The site on the bacterial regulatory protein RecX poses an awkward chemical problem. Its helices expose a little leucine and alanine among many long, flexible, charged side chains, mostly arginines, and a binder has to compete with water for all of those charges.

The target sequence was: MSDEPTLRARALRLLARREYSRKELSRRLAPHAASPEELEELLDALAARGQLSDERYAESRVHALTKKYSAARILHELKSKGVDAVVAERAAAEARNTDLERARVAWRRKFKSAPVTREERARQARFLQSRGYSFDVIRAVLNSGEETA

The starting design, a helical minibinder of 65 residues, was: SLLEIMERIAKELYAYVQANEKSDSEVVLSVGTLYIALNRVIRYYKRDNGLIDDEEEERDYKESE

In silico complex, binder last:
């Protein structure tokens, strides 16, 4: 028999390092699976034993990503990884409620003061947009800075 | 230290699973479950004690994409 680990051993190594969504784990394991049926049976078994969980994946990802990104961007990533929309929305809900506060903190860390010129405002808006914040949130941050500056 | 003990146990659990990887016995499957659970505890312990490197963690996600 090959010295290569079994599909199950590979899955356990990946899951030991961090949480995975089912879709992501399936993609990583597919090149090593003898058949689609083998892969599906393994994923079902891992889920049944609680070793694989889209809910834990979503919670872990939100925890890491809220340090930098808006809830909308986090939600997009969760959905792209195959997390069900209801599960993804639930996991990102608290982050959505803190978007403005988190955007304001990121803004203060990056910039010293409210924008004075149109060019400064555009630059600051692009920074917040790169973090996934909505136009409404960006406007609130940049206008609030002008009022307090 | 507790972290060193947990990591050593995790290594032994994985070795057992690898040595028995063709077995479907409930013991082998349960050891695999324990391995995953112990590693989750290790990650939580490191996070609670400021031992997690945020840049290293994000690299894991990027590499899996």
């Amino acid at each position: 028999m090959s010295d290569e680990p079994t599909l199950r051993a590979r899955a356990l190594r990946l899951l030991a390092r961090r949480e995975y969504s089912r879709k992501e784990l399936s993609r990583r394991l597919a090149p090593h699976a003898a058949s689609p049926e083998e892969l599906e049976e393994l994923l079902d078994a891992l889920a049944a034993r609680g070793q694989l969980s889209d809910e834990r994946y979503a919670e872990s990802r939100v925890h890491a990503l809220t340090k930098k990104y808006s809830a909308a961007r986090i939600l997009h990533e969760l959905k792209s990884k195959g997390v069900d929309a209801v599960v993804a929305e639930r996991a990102a809900a608290e982050a959505r409620n803190t978007d403005l506060e988190r955007a304001r903190v990121a803004w203060r860390r990056k910039f010293k003061s409210a924008p004075v010129t149109r060019e400064e405002r555009a630059r600051q808006a692009r920074f917040l947009q790169s973090r996934g914040y909505s136009f409404d949130v960006i406007r609130a941050v940049l206008n609030s800075g002008e009022e307090t500056a | 230290s507790l972290l060193e003990i947990m990591e050593r146990i995790a290594k032994e659990l994985y070795a057992y699973v690898q040595a028995n990887e063709k077995s479907d016995s409930e013991v082998v499957l349960s050891v695999g479950t324990l391995y995953i659970a112990l590693n989750r505890v290790i990650r939580y312990y490191k996070r609670d004690n400021g031992l997690i490197d945020d840049e290293e963690e994000e690299r894991d996600y990027k590499e899996s994409e």

All structures here were modelled, and all effects on binding were computed from them rather than measured. Each variant was made from, and compared with, the best design so far, called the parent.

The first variant combined Y14D and G32E. The binder's Tyr14 lay against target Arg13 and hydrogen-bonded to the Ala9 backbone, while its Gly32 backbone bonded to target Gln51. The pair left the predicted hold on the target about as it was. Asp14 and Glu32 formed salt bridges with target Arg13 and Arg8, but links to target Arg49 disappeared, perhaps cancelling the gain. Neither edit was kept.

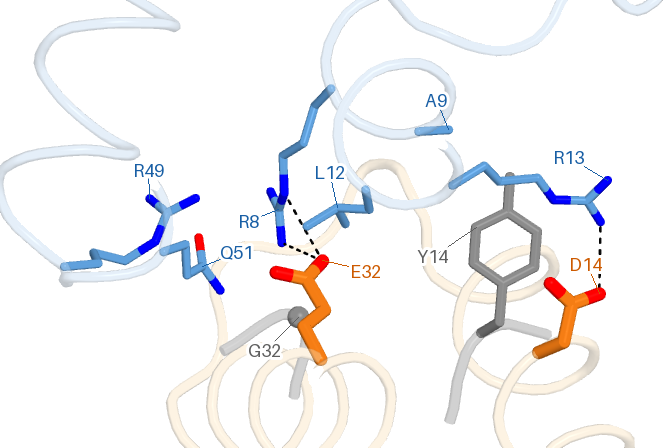
Y14D and G32E near target Arg8, Ala9, Arg13 and Gln51, with old side chains gray, new ones orange and target residues blue. These views use one predicted model apiece and draw its polar contacts as dashes; a bond that most other predictions lack is treated as absent in the text.

N39F replaced an asparagine in helix 2 that rested on target Ala16. Computed binding was steady, and the parent stayed. Phenylalanine met the same alanine, so its extra bulk apparently found little to bury.

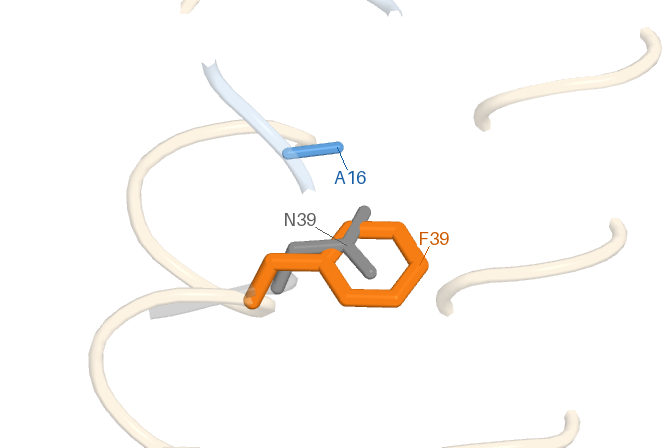
N39F beside target Ala16.

E26Y removed the salt bridge from helix 2 to target Arg49. Predicted affinity was neither raised nor lowered, and the edit was set aside. Tyrosine found no lasting partner, though a new bridge from binder Asp24 to target Arg8 may have compensated.

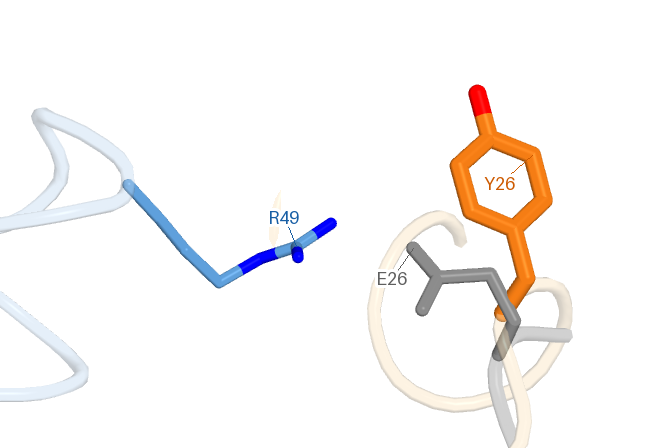
E26Y beside target Arg49.

Y35G took away a helix 2 ring that covered target Leu12 and Ala16. By the model's account, this likely diminished binding, and it was dropped. Glycine made no steady contact, probably leaving the hydrophobic patch exposed and the helix less stable.

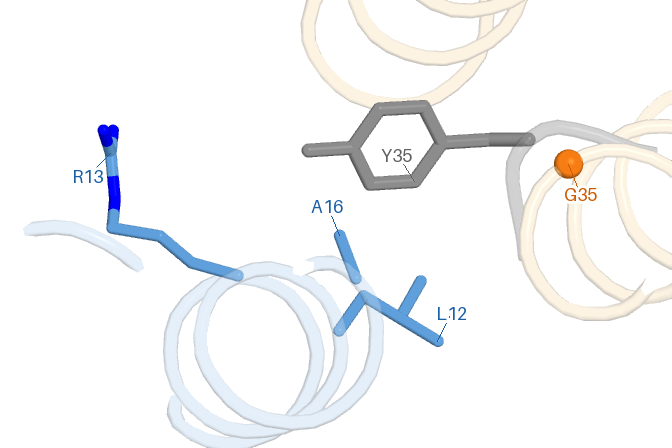
Y35G facing target Leu12, Arg13 and Ala16.

I36V and Y61F came together. Binder Ile36 sat on target Leu12, Leu15 and Ala16. In helix 3, Tyr61 lay against target Arg18, Tyr57 and Arg61 and hydrogen-bonded to Ser60. The modelled hold was tighter, and this variant became the parent. Val36 retained both leucines and Phe61 both arginines, but the hydrogen bond was gone. These losses did not explain the improvement, and neither edit could be credited alone.

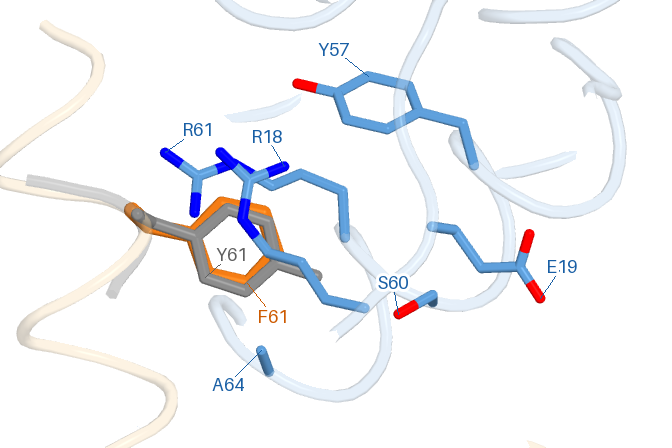
Y61F among target Arg18, Tyr57, Ser60 and Arg61.

S23E changed a loop serine whose backbone bonded to target Arg8. Expected binding held level, so serine stayed. The glutamate had no consistent partner and presumably remained in solvent.

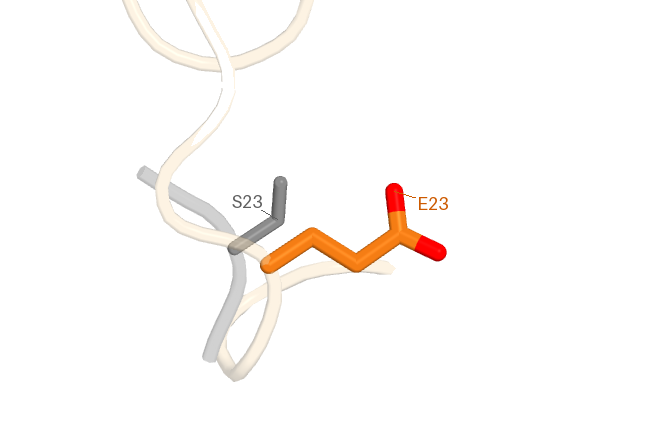
S23E, with no target residue near enough to draw.

L29V shortened a helix 2 leucine that only grazed target Arg8 and Arg49. Predicted affinity was lowered relative to the parent, and leucine was retained. Valine settled against Arg49, while binder Glu26 lost its bridge to that residue. A short, beta-branched side chain may have suited this helical position poorly.

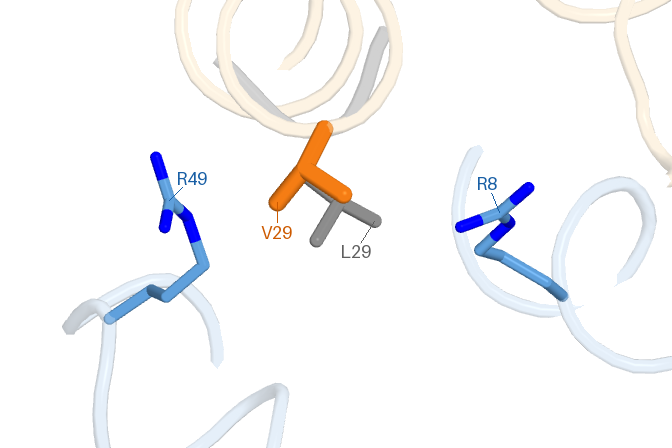
L29V near target Arg8 and Arg49.

E26R with L29F altered the same leucine and reversed the charge that paired with target Arg49. The model suggested that binding likely weakened, and both were discarded. Phe29 leaned on target Arg8 and Arg49, binder Arg26 found no partner, and binder Ser30 and Thr33 lost their hydrogen bonds to Arg49. Dismantling that polar cluster was a plausible cause.

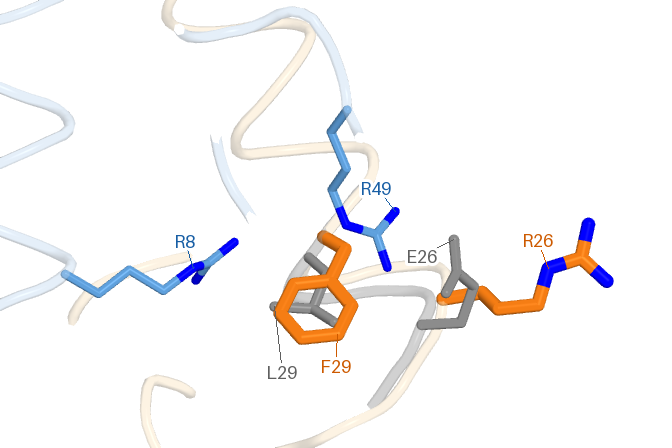
E26R and L29F near target Arg8 and Arg49.

D60V and F61M changed neighbours in helix 3, where Asp60 bridged to target Arg17 and Phe61 touched target Arg18 and Arg61. They left the computed grip much as before and were not adopted. Valine merely brushed target Arg17 and Arg18, while methionine preserved the ring's contacts, suggesting that the bridge was dispensable.

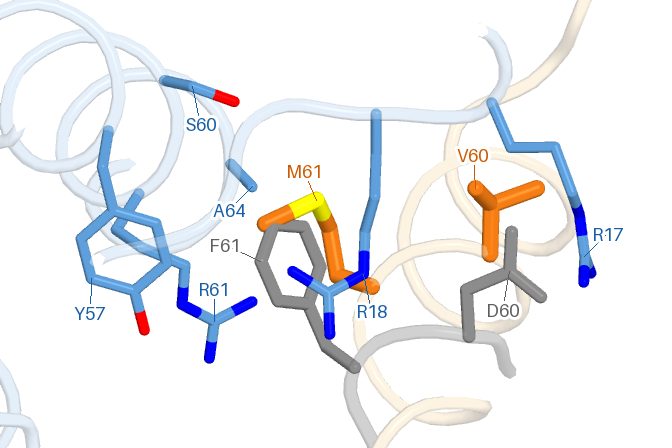
D60V and F61M near target Arg17, Arg18 and Arg61.

Q18M replaced a helix 1 glutamine that had no regular contact with the target. Predicted binding was higher, and the edit was carried forward. Methionine reached target Ala9, and its flexible, nonpolar chain probably covered that methyl group better than a water-loving amide could.

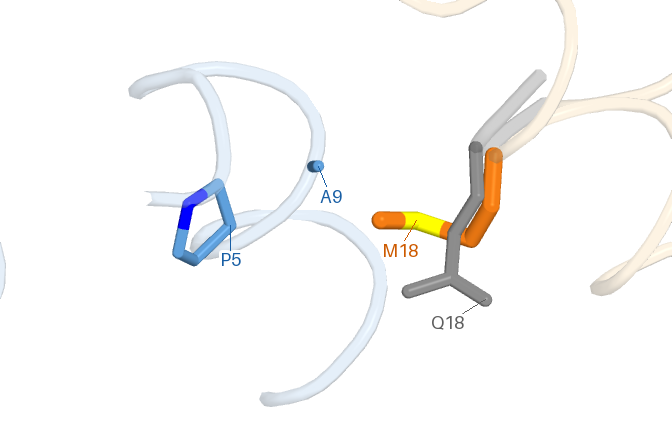
Q18M beside target Pro5 and Ala9.

F61Y was paired with E65A. In this parent Phe61 touched target Arg61, Leu65 and Glu77, and the backbone of the binder's terminal Glu65 bonded to target Arg27. Modelled affinity neither rose nor fell, and the parent stood. Tyrosine regained the bond to target Ser60, whereas alanine lost touch. Either the effects offset each other or both were small.

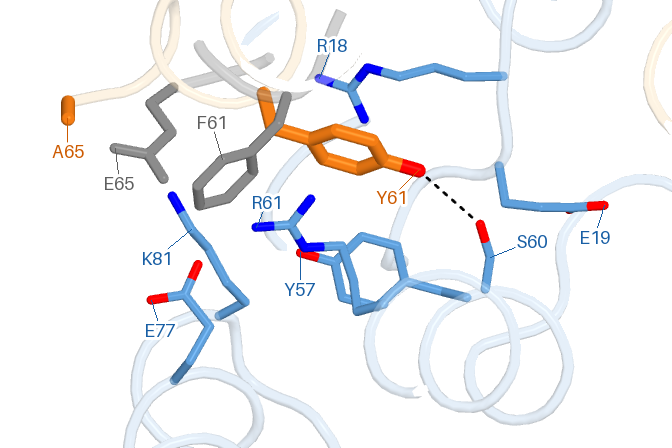
F61Y and E65A with target Arg18, Ser60, Arg61, Glu77 and Lys81.

S30V and R47E both fell in helix 2, where Ser30 hydrogen-bonded to target Arg49 and Arg47 rested on target His63. According to the model, they likely reduced binding, so neither was retained. Each new side chain only skimmed the old partner, and either loss could have been responsible.

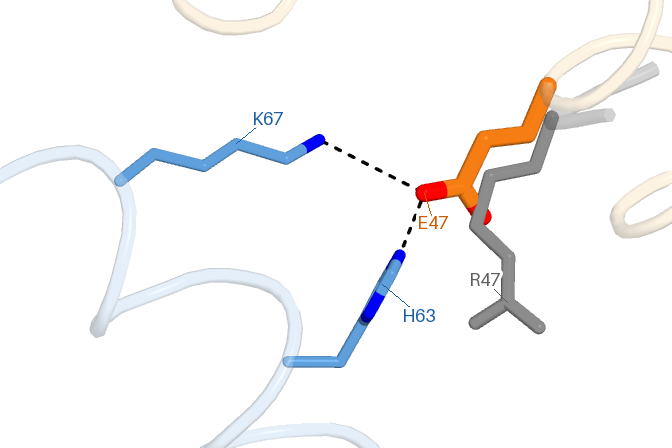
R47E near target His63 and Lys67.

F61W enlarged the ring lying against target Arg61, Leu65 and Glu77. The predicted hold was essentially unchanged, and phenylalanine stayed. Tryptophan spread across target Arg18, Tyr57, Ser60, Arg61 and Ala64, while binder Ser64 lost its bond to Arg18. This surface seemed to accept extra bulk without rewarding it.

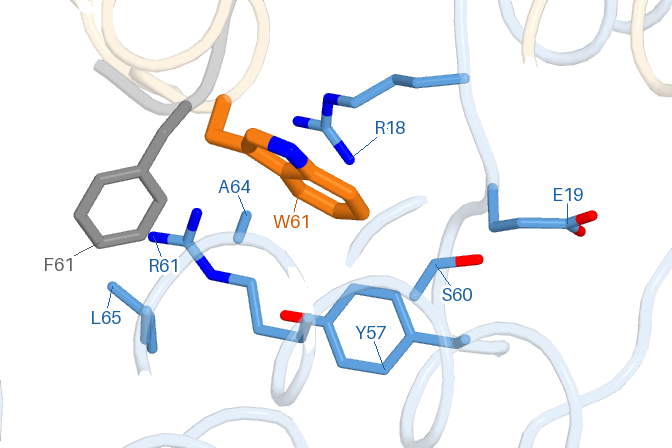
F61W among target Arg18, Tyr57, Ser60, Arg61 and Ala64.

L29Y and R47S replaced side chains resting on target Arg8 and His63, respectively. Computed binding was far lower, and the variant was rejected. Tyr29 contacted target Arg8 and Arg49, and Ser47 scarcely reached the histidine. The binder's loop lost hydrogen bonds to target Thr6 and Arg8, and its Val36 came off target Leu12. The ring may have wedged this end apart, although its effect was not isolated.

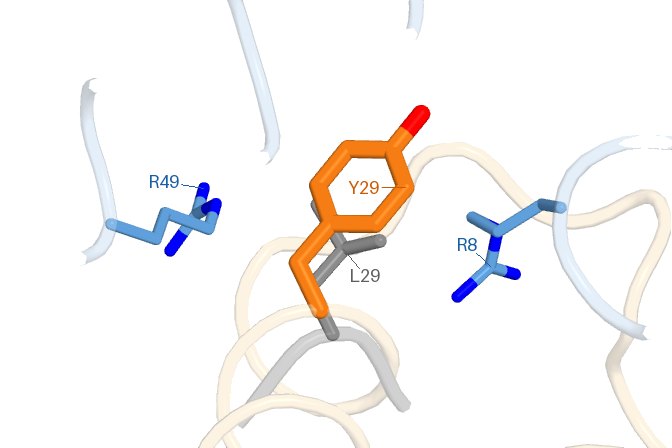
L29Y near target Arg8 and Arg49.

R40L came with E57G. Binder Arg40 bridged to target Glu19 and lay against Arg56 despite their like charges, while Glu57 in helix 3 lightly touched target His63 and Ala64. Predicted affinity was sharply lowered, and the parent remained. Leucine sat against Glu19, binder Arg43 also lost its bridge to that glutamate, and the Gly57 backbone bonded to target Arg61. Covering a carboxylate without a countercharge was probably costly, and glycine may also have loosened helix 3.

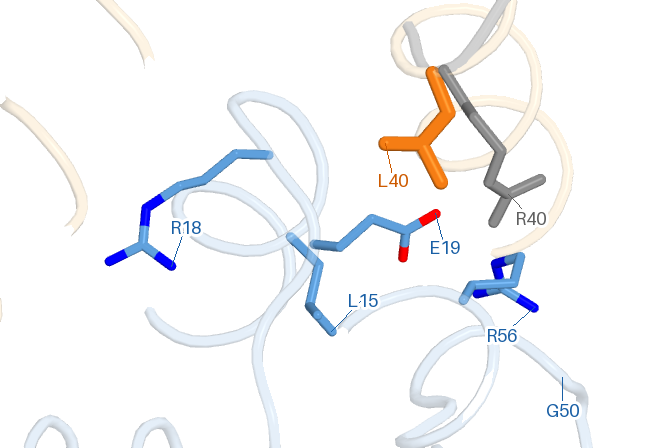
R40L near target Leu15, Glu19 and Arg56.

Y14E and D60I replaced the tyrosine lying on target Arg13 and the aspartate paired with target Arg17. From what the model said, they likely enhanced binding, and both entered the parent. Glu14 bridged to Arg13, binder Met18 now touched that arginine too, and Ile60 lay along target Arg18. The similar Y14D and D60V had appeared in neutral pairs, so an extra carbon may have helped, but the different companion edits left that uncertain.

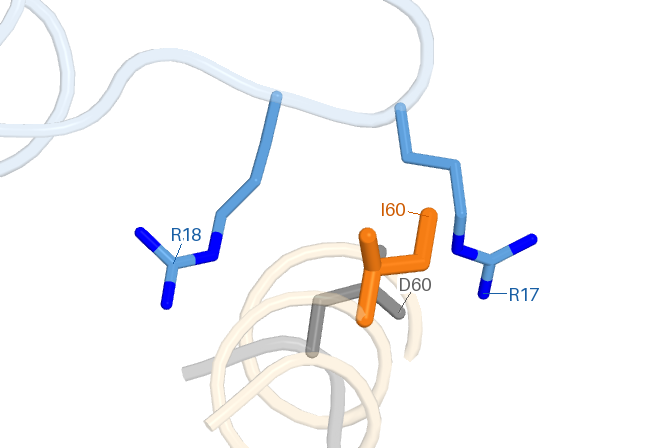
D60I beside target Arg17 and Arg18.

L29R and F61Y changed the leucine on target Arg8 and the ring now against target Arg18, Tyr57 and Arg61. The expected hold stayed about where it was, and neither was taken up. Tyr61 again bonded to target Ser60, while Arg29 brought a like charge near target Arg8, which lost its bridge to binder Asp24. The contacts did not make clear why this was tolerated.

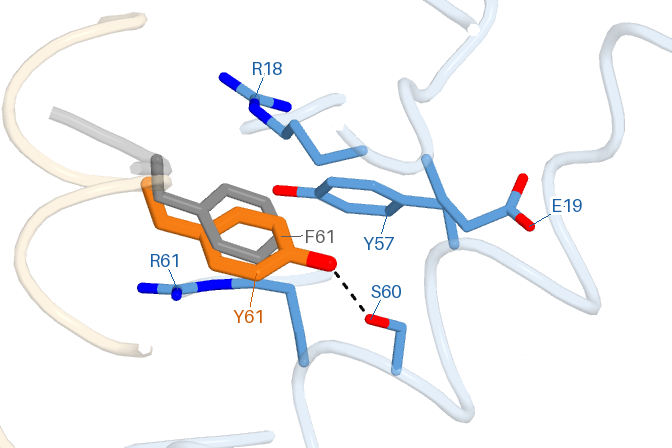
F61Y among target Arg18, Tyr57, Ser60 and Arg61.

The best design carried Y14E, Q18M, I36V, D60I and Y61F. Its predicted binding was far better than that of the starting design, and its interface was modelled with confidence.

Its sequence was: SLLEIMERIAKELEAYVMANEKSDSEVVLSVGTLYVALNRVIRYYKRDNGLIDDEEEERIFKESE

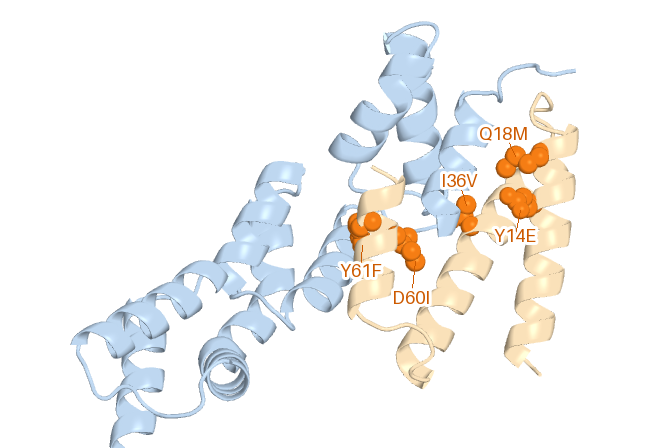
The final complex, with the target pale blue, the binder pale orange and side chains that differ from the start as orange spheres.

Overall, the predictions favored a binder whose helix 2 covered target Leu12, Leu15 and Ala16, using a tyrosine at 35 and a compact aliphatic residue at 36. In helix 1 they favored methionine at 18 against target Ala9, the only gain traced to a single edit. Glutamate at 14, facing target Arg13, and isoleucine at 60, along target Arg18, were favored as a pair. Binder position 61 accepted several large, mostly nonpolar side chains.

Around this packing, the predictions favored keeping binder Arg40 and Arg43 near target Glu19, binder Arg47 on target His63, and small hydrogen-bonding residues at 30 and 33 toward target Arg49. Leucine suited position 29 and arginine was tolerated, whereas variants with valine or a ring there fared worse. The predictions also argued against glycine in the contacting helices, and against assuming that any added acid would help simply because the site was rich in arginine.